Side-chain chemistry at the interface between a helical minibinder and a rhodanese domain

The target is a rhodanese domain-containing protein from Galdieria, and the binder is a helical minibinder of 78 residues. The site poses a problem of mixed chemistry. Acidic residues (Glu29, Glu30) lie at one part of it, and basic ones (Lys47, Arg80, Arg81, Lys116) at others. Between them are greasy side chains such as Met45, Met84 and Phe104, and the loop from Cys76 to Arg81, which in rhodanese domains frames the active-site pocket. A binder has to match charge, polarity and grease, each in its place. All structures and binding effects described here are computed, not measured, and may be mistaken.

Target sequence: MSVEVVPPKEAQKRVQKEGWKFLDVRTTEEYNQGHPSGSRCIPYMIKEGGEMKPNSSFLSEVRKVFQPSDKILISCQSGRRSSMAAKALKEAGYSQVADVDGGFSKWCSEQLDIEK

Starting design, the first working design: SEEFEKYYKQYLEWTSRAVDIVLKYKKSMKEEVRKLIKEIENSPIKEVFEKNYKDDEYEDQIEGLFNQVEFLKKLLKQ

Predicted starting complex, target first:
């Protein structure tokens, strides 16, 4: 069960022109400091009680917003959280998932569209 | 931990400053860029995050931060 990995410029094109939805799996604090344009945030990990923990509600929150038939790009800060989140979505029946290579850091270095 | 809370806030501030610099970079900002790089590199943030995550999950944020540092260094050389 492999997940397609795509460069940030391709990801932006898919969101802007090809009907892909964009999921940022960083924390809400990270998202609020700046995020890829058109993305929405559902954290894969959360800060609770002074430590970082898996978000036990991740899949239930995704199901509220995204249909299994949706085309979904997933991004995090550099690729680890989004790789894990993408695998979890594929196992949960989301068949059209792609991971953004290098996450938000690479997105910024390629000077793509950012919202705050 | 109180130390993690401090460096999580610092991480957020540093990543925000790095984004702003990348988006609006001018040659007049070189000293600001050097200062930000030095703050990040001289900090204990990697060790602090490592202690407060299970396994190597902290690497997403830390790798991302230091990737931004490397890009900032490239800006200085322009």
């Amino acid at each position: 069960m492999s997940v397609e990995v795509v460069p940030p410029k391709e990801a932006q094109k898919r969101v802007q022109k090809e009907g892909w939805k964009f999921l940022d799996v960083r924390t809400t604090e990270e998202y609020n400091q700046g995020h890829p344009s058109g993305s929405r945030c559902i954290p894969y990990m959360i800060k609770e009680g002074g430590e970082m923990k898996p978000n036990s509600s991740f899949l239930s929150e995704v199901r509220k917003v995204f249909q299994p038939s949706d085309k979904i790009l997933i991004s995090c800060q550099s690729g680890r959280r989004s790789s894990m989140a993408a695998k979890a979505l594929k196992e949960a029946g989301y068949s059209q998932v792609a991971d953004v290579d290098g996450g938000f850091s690479k997105w910024c270095s390629e000077q793509l569209d950012i919202e705050k | 931990s109180e130390e993690f809370e401090k460096y999580y806030k610092q991480y957020l501030e540093w990543t925000s400053r790095a984004v702003d610099i990348v988006l609006k970079y001018k040659k007049s900002m070189k000293e600001e860029v050097r200062k930000l790089i030095k703050e990040i590199e001289n900090s204990p943030i990697k060790e602090v995050f490592e202690k407060n995550y299970k396994d190597d999950e902290y690497e997403d944020q830390i790798e991302g931060l230091f990737n931004q540092v490397e890009f900032l260094k490239k800006l200085l050389k322009q």

In this starting model, helix 1 of the binder runs past Lys47, Glu29, Glu30 and Gln33 towards Phe104 and Lys116. Helix 4 covers the Cys76–Arg81 loop and reaches Ser105 and Ser109. Each variant below is built on the working design of the moment and compared with it.

1. The first variant combines Tyr8Asn and Asp60Trp. Tyr8, on helix 1, hydrogen-bonds to target Thr27 and Glu29 and packs against Glu29 and Lys47. Asp60, on helix 4, forms a salt bridge with target Arg81 and hydrogen bonds along the loop from Gln77 to Arg80. Predicted affinity annotation (Tyr8Asn with Asp60Trp): a steep decline from the working design, which stays as it is. Neither new side chain is placed with confidence. Tryptophan cannot replace the negative charge of aspartate beside Arg81, a likely part of the loss, though the pair is not separated.

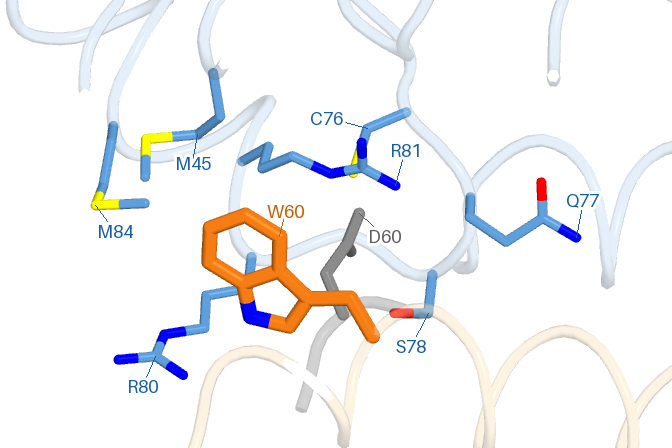
Close-up of Asp60Trp, with the old side chain in gray, the new one in orange and target residues including Gln77, Ser78, Arg80 and Arg81 in blue. Each close-up shows one of several predicted models, with close polar atoms joined by dashes; the description keeps to bonds found in a majority of the models.

2. The next variant carries Ser16Ala and Gln61Glu. Ser16, on helix 1, hydrogen-bonds to target Gln33; Gln61, on helix 4, hydrogen-bonds to Glu30 and packs on Arg81. The entry for this pair lists its predicted effect on binding as null, and the working design is kept. Ala16 still packs on Gln33. Glu61 keeps its contact with Arg81 but now sits near the like charge of Glu30. Attraction to the arginine may offset that repulsion.

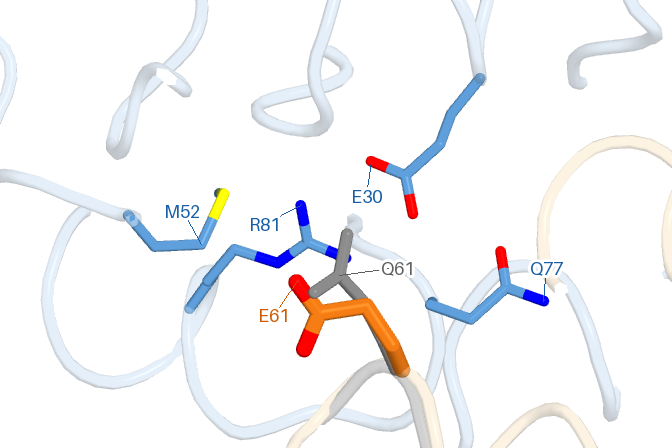
Close-up of Gln61Glu, with target residues Glu30, Met52, Gln77 and Arg81.

3. Leu23Trp and Asp60Glu come together here. Leu23, on helix 1, packs on target Ile114, while Asp60 makes the loop contacts already described. After these mutations, the modelled affinity for the target is far lower, and the variant is set aside. Trp23 keeps Ile114 and adds Lys116. Glu60 retains the salt bridge with Arg81 but loses the hydrogen bonds to the backbone of Gly79 and Arg80. Glutamate has the same charge and a longer side chain, so length may matter at position 60, although Trp23 could equally be at fault.

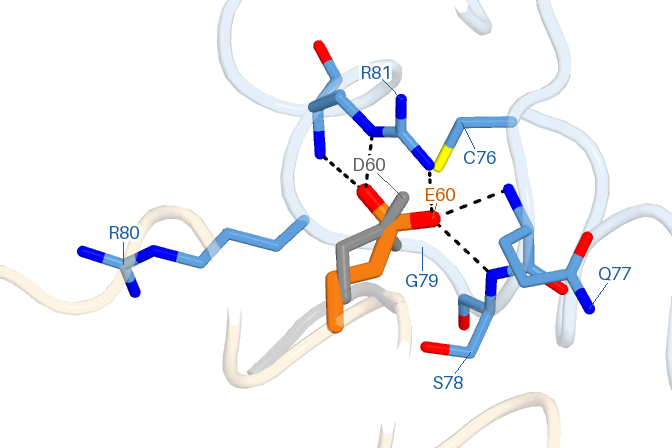
Close-up of Asp60Glu, with target residues Cys76, Gln77, Ser78, Gly79, Arg80 and Arg81.

4. Asn67Ser changes a helix 4 residue that only grazes target Ser78 and Ser105. With this mutation, the binder is expected to grip the target about the same, and the working design stands. Ser67 has a slight contact with Ser105 alone. One small polar side chain replaces another at a place where little was touched, which probably explains the indifference.

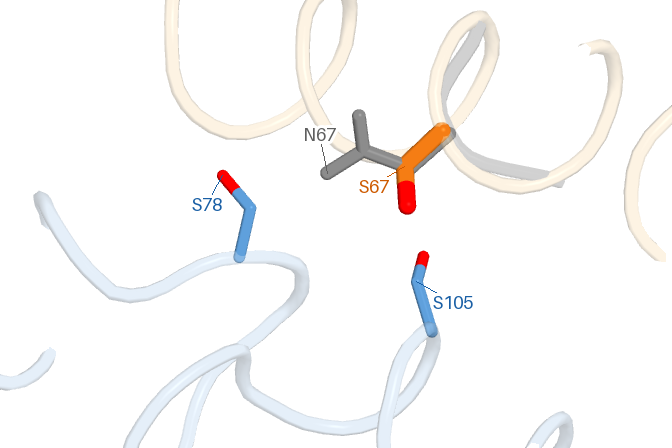
Close-up of Asn67Ser, with target residues Ser78 and Ser105.

5. Glu63Thr lies one helical turn earlier on helix 4, where Glu63 packs on target Ser78. The effect of Glu63Thr on target engagement is predicted to be comparable to the working design, which is retained. Thr63 still packs on Ser78. The glutamate has no charged partner in this model, so losing its charge plausibly costs little.

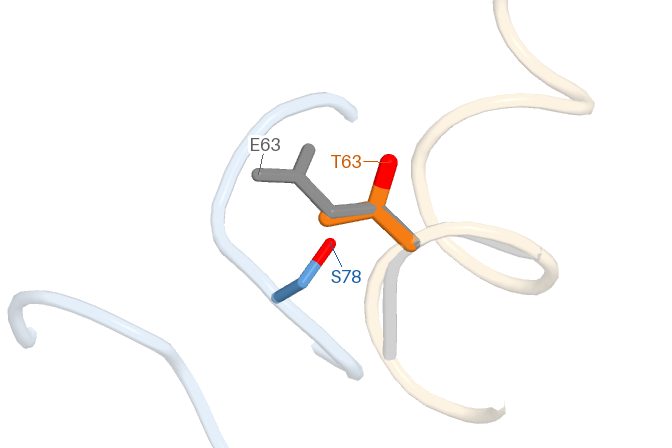
Close-up of Glu63Thr, with target residue Ser78.

6. Asn67Pro and Phe71Ile both fall on helix 4. Asn67 makes only its slight contacts with Ser78 and Ser105; Phe71 packs on target Ser109. It is this pair that is being evaluated, and the resulting binder is computed to be a much looser one than the working design, which does not change. Ile71 still reaches Ser109, whereas Pro67 has no steady contact. Proline is poorly suited to the middle of a helix, so a disturbed helix 4 is a reasonable suspicion, but Phe71Ile is not tested alone.

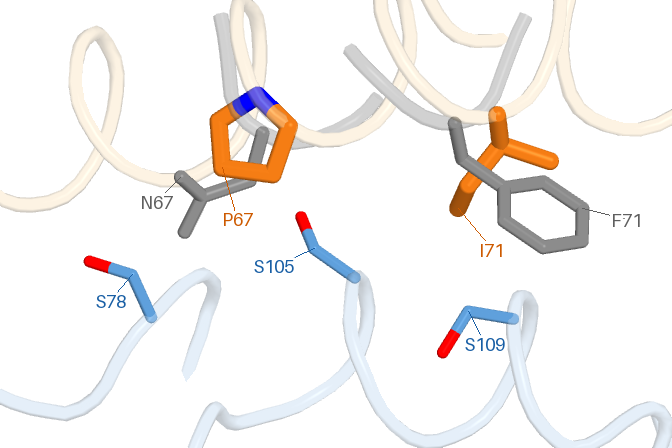
Close-up of Asn67Pro and Phe71Ile, with target residues Ser78, Ser105 and Ser109.

7. Glu57Phe replaces an acidic residue at the start of helix 4, where Glu57 packs on target Met45. Predicted affinity annotation (Glu57Phe): improvement over the working design. The mutation is carried forward, and every later variant contains it. Phe57 packs on both Met45 and Met84. An aromatic ring suits two methionines better than a carboxylate does, and this is the likely source of the gain.

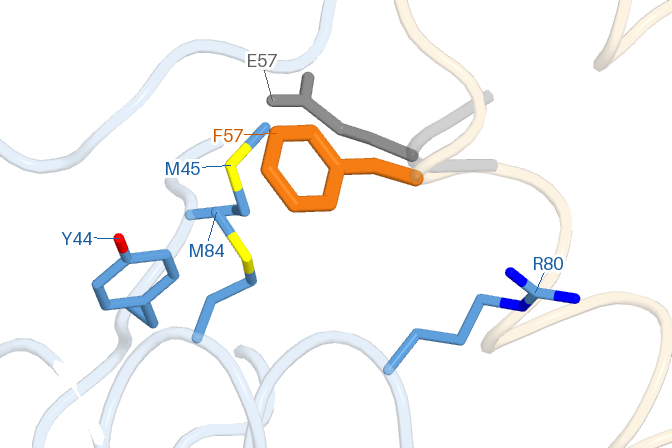
Close-up of Glu57Phe, with target residues Tyr44, Met45, Arg80 and Met84.

8. Val22Ala and Leu23Arg are neighbours on helix 1. Val22 packs on target Cys108 and Leu23 on Ile114. The entry for the pair lists its predicted effect on binding as null, so neither mutation is adopted. Ala22 no longer packs on Cys108, though its backbone hydrogen-bonds to Gln111; Arg23 still packs on Ile114. The long arginine side chain can evidently cover the isoleucine in the model, which may be why so little changes.

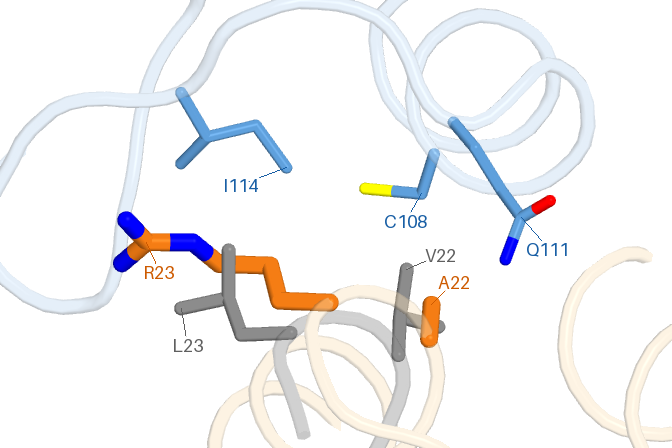
Close-up of Val22Ala and Leu23Arg, with target residues Cys108, Gln111 and Ile114.

9. Leu23Arg is now taken alone, again replacing the leucine that packs on Ile114. After this mutation, the predicted affinity for the target is the same, and the working design remains. Arg23 packs on Ile114 but comes close to Lys116, another positive charge. Any repulsion is apparently small or balanced by the contact that is kept.

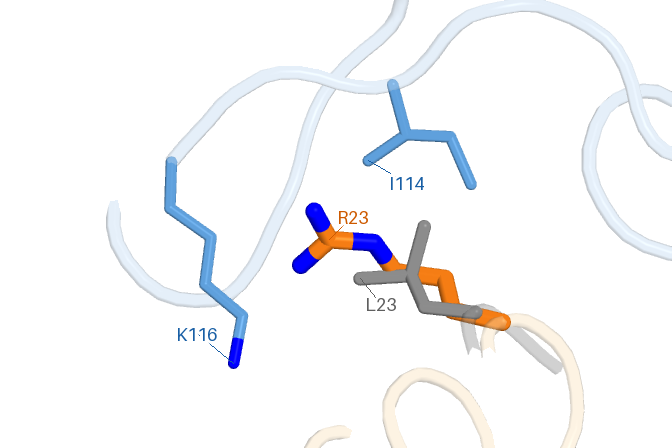
Close-up of Leu23Arg, with target residues Ile114 and Lys116.

10. Lys26Arg sits in the loop after helix 1, where Lys26 has no steady contact with the target. With Lys26Arg, the binder is predicted to grip the target worse, and the working design is kept. Arg26 makes no steady contact either, and the positive charge is conserved. The contacts give no explanation for the decline.

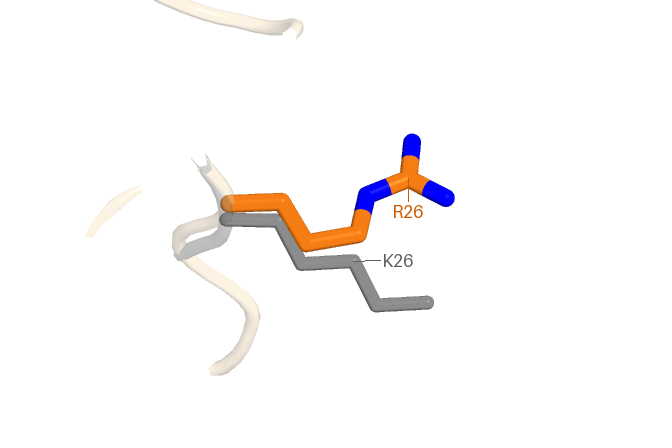
Close-up of Lys26Arg, with no target residue close enough to be drawn.

11. Leu12Lys alters the middle of helix 1, where Leu12 packs on target Glu29 and Glu30. The effect of Leu12Lys on target engagement is computed to be strongly reduced relative to the working design, which is left unchanged. A lysine might be expected to pair with these two acids, yet no salt bridge appears in the model. Lys12 offers only a backbone hydrogen bond to Gln33. The loss of leucine's greasy packing is the probable cause.

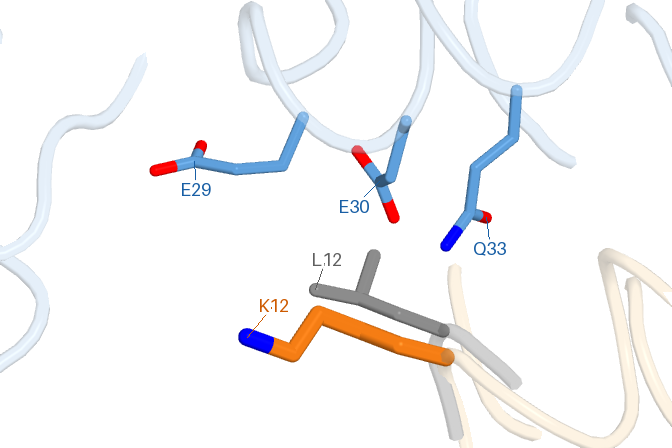
Close-up of Leu12Lys, with target residues Glu29, Glu30 and Gln33.

12. Val22Ala is also examined singly, at the helix 1 position that packs on Cys108. It is Val22Ala that is being evaluated, and the resulting binder is predicted to be as tight as the working design, which it does not replace. Ala22 gives up the Cys108 packing, and its backbone hydrogen-bonds to Gln111. The valine's small contact seems to contribute little by itself.

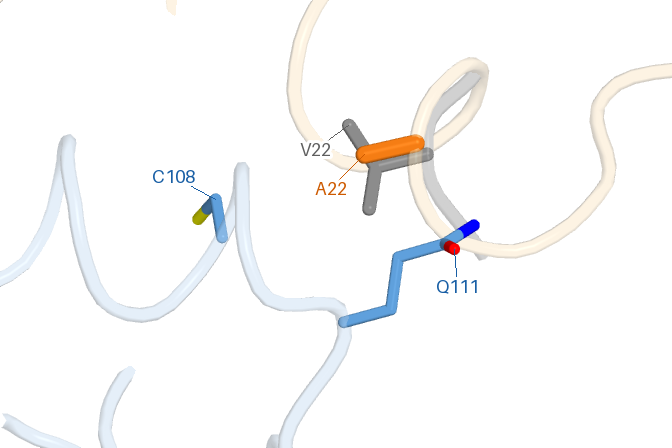
Close-up of Val22Ala, with target residues Cys108 and Gln111.

13. Tyr8Thr is paired with Phe71Thr. In the working design Tyr8 hydrogen-bonds to target Thr27 and packs on Lys47, and Phe71 packs on Ser109 and Gln111. Predicted affinity annotation (Tyr8Thr with Phe71Thr): decline from the working design, which is retained. Thr8 has no steady contact with the target, and Thr71 keeps only Ser109. Two aromatic side chains give way to small ones, so lost contact area is the likely reason, with the shares unknown.

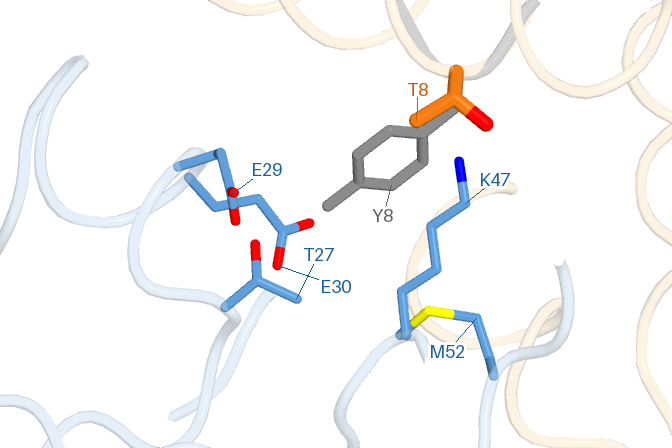
Close-up of Tyr8Thr, with target residues Thr27, Glu29, Glu30, Lys47 and Met52.

14. Glu63Gln returns to helix 4, where Glu63 now forms a salt bridge with target Arg80. The entry for Glu63Gln lists its expected effect on binding as null, and the glutamate stays. Gln63 is neutral and packs on Ser78 instead. The salt bridge is lost without a predicted penalty, which suggests that it adds little, in keeping with the tolerance of threonine here.

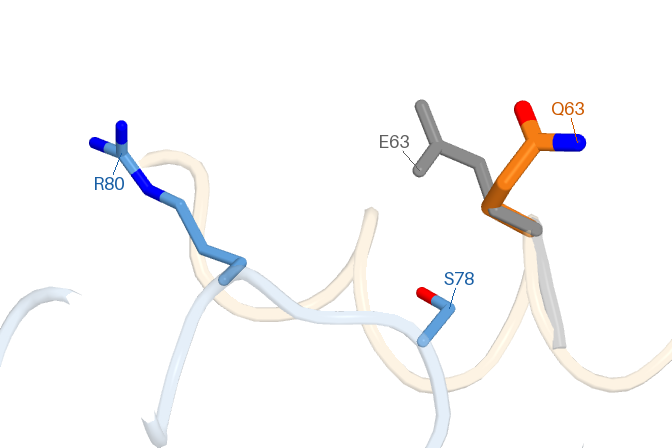
Close-up of Glu63Gln, with target residues Ser78 and Arg80.

15. Asp56Leu affects the loop just before helix 4, where Asp56 comes only marginally near target Arg80. After Asp56Leu, the modelled affinity for the target is the same, and the mutation is not kept. Leu56 has no steady contact, while Phe57 next to it gains packing on Arg81. So slight a contact probably had little to lose.

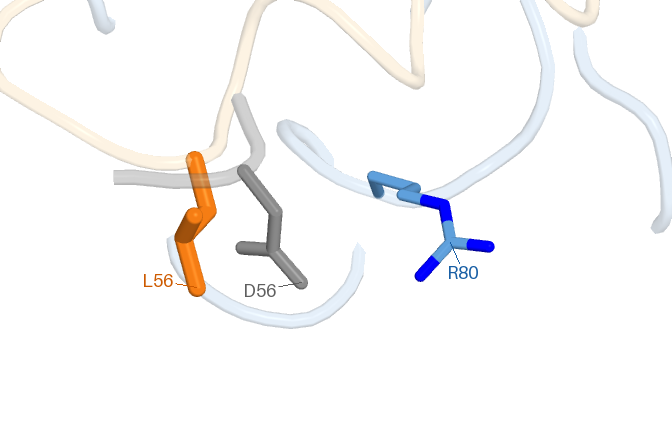
Close-up of Asp56Leu, with target residue Arg80.

16. Val19Tyr and Gln61Arg join helix 1 and helix 4 in one variant. Val19 packs on target Phe104; Gln61 hydrogen-bonds to Glu30 and packs on Arg81. With both mutations, the binder is predicted to grip the target far worse, and the working design stands. Tyr19 actually gains a hydrogen bond to Gln77 and packing on Cys108. Arg61 packs on Glu30 but lies near Arg81, where repulsion between like charges may hurt. The two effects cannot be separated.

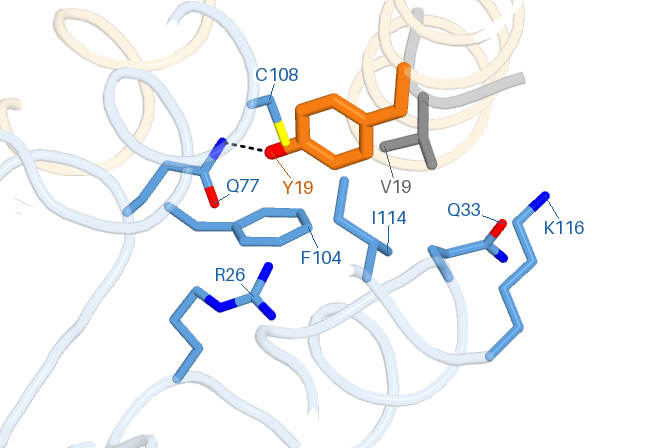
Close-up of Val19Tyr, with target residues including Gln33, Gln77, Phe104, Cys108 and Lys116.

17. Ala18Ile and Gln68Asn are introduced together. Ala18, on helix 1, has no steady contact with the target; Gln68, on helix 4, packs on Ser105. The effect of the pair on target engagement is predicted to be improved relative to the working design, and both mutations are carried forward. Ile18 still touches nothing steadily, and Asn68 keeps Ser105. Elsewhere Thr15 gains Gln33, Val19 gains Lys116 and Phe57 gains Arg81. These small shifts accompany the improvement but do not show which mutation produces it.

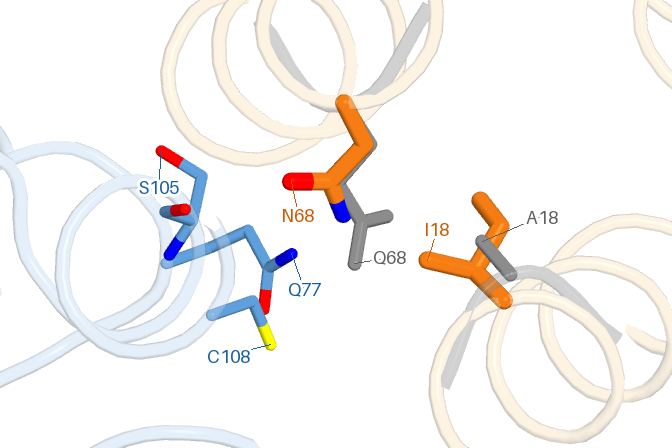
Close-up of Ala18Ile and Gln68Asn, with target residues Gln77, Ser105 and Cys108.

18. Gly64Asn changes a helix 4 glycine that lies lightly against target Gln77, Ser78 and Ser105. It is Gly64Asn that is being evaluated, and the resulting binder is computed to be a far looser one than the working design, which is not altered. Asn64 has no reliably predicted placement. Glycine has no side chain, so the likeliest difficulty is a lack of room for a larger residue against the loop.

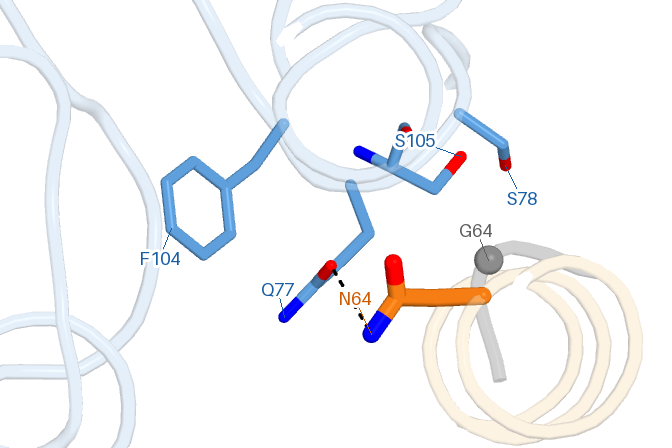
Close-up of Gly64Asn, with target residues Gln77, Ser78, Phe104 and Ser105.

The best design overall therefore carries Glu57Phe, Ala18Ile and Gln68Asn, and its predicted binding is far better than that of the starting design. In its model, Phe57 packs on Tyr44, Met45, Arg80, Arg81 and Met84.

Final design: SEEFEKYYKQYLEWTSRIVDIVLKYKKSMKEEVRKLIKEIENSPIKEVFEKNYKDDFYEDQIEGLFNNVEFLKKLLKQ

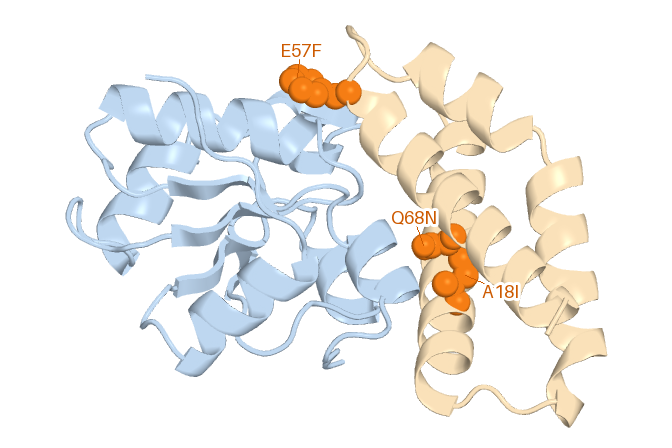
The whole final complex, with the target in pale blue, the binder in pale orange and the side chains that differ from the start as orange spheres.

Taken together, the predictions favor a binder that meets each part of this target with a different kind of side chain. Near Met45 and Met84, position 57 favors an aromatic ring over an acid; this is the clearest single gain. Against Glu29 and Glu30, position 12 favors a greasy leucine, and lysine is best avoided despite its opposite charge. Position 64, against the active-site loop, favors glycine.

Other lessons are less certain because the mutations came in pairs. Asp60 is best kept for its salt bridge with Arg81 and its hydrogen bonds along the loop, since both variants that replace it fall far behind. Tyr8 and Phe71 appear worth keeping as aromatic residues, and proline at position 67 looks risky. At position 61, glutamine or glutamate is the safer choice beside Arg81, with arginine in doubt. Isoleucine at 18 and asparagine at 68 are favored only as a pair.

Positions 22, 23, 56 and 63 tolerate the single changes tried, as does 67 with serine, so they offer freedom more than affinity. Lys26 is a caution: it touches nothing steadily, yet even arginine is predicted to weaken binding there. Contacts guide the choice of side chain at this site, but they do not account for everything.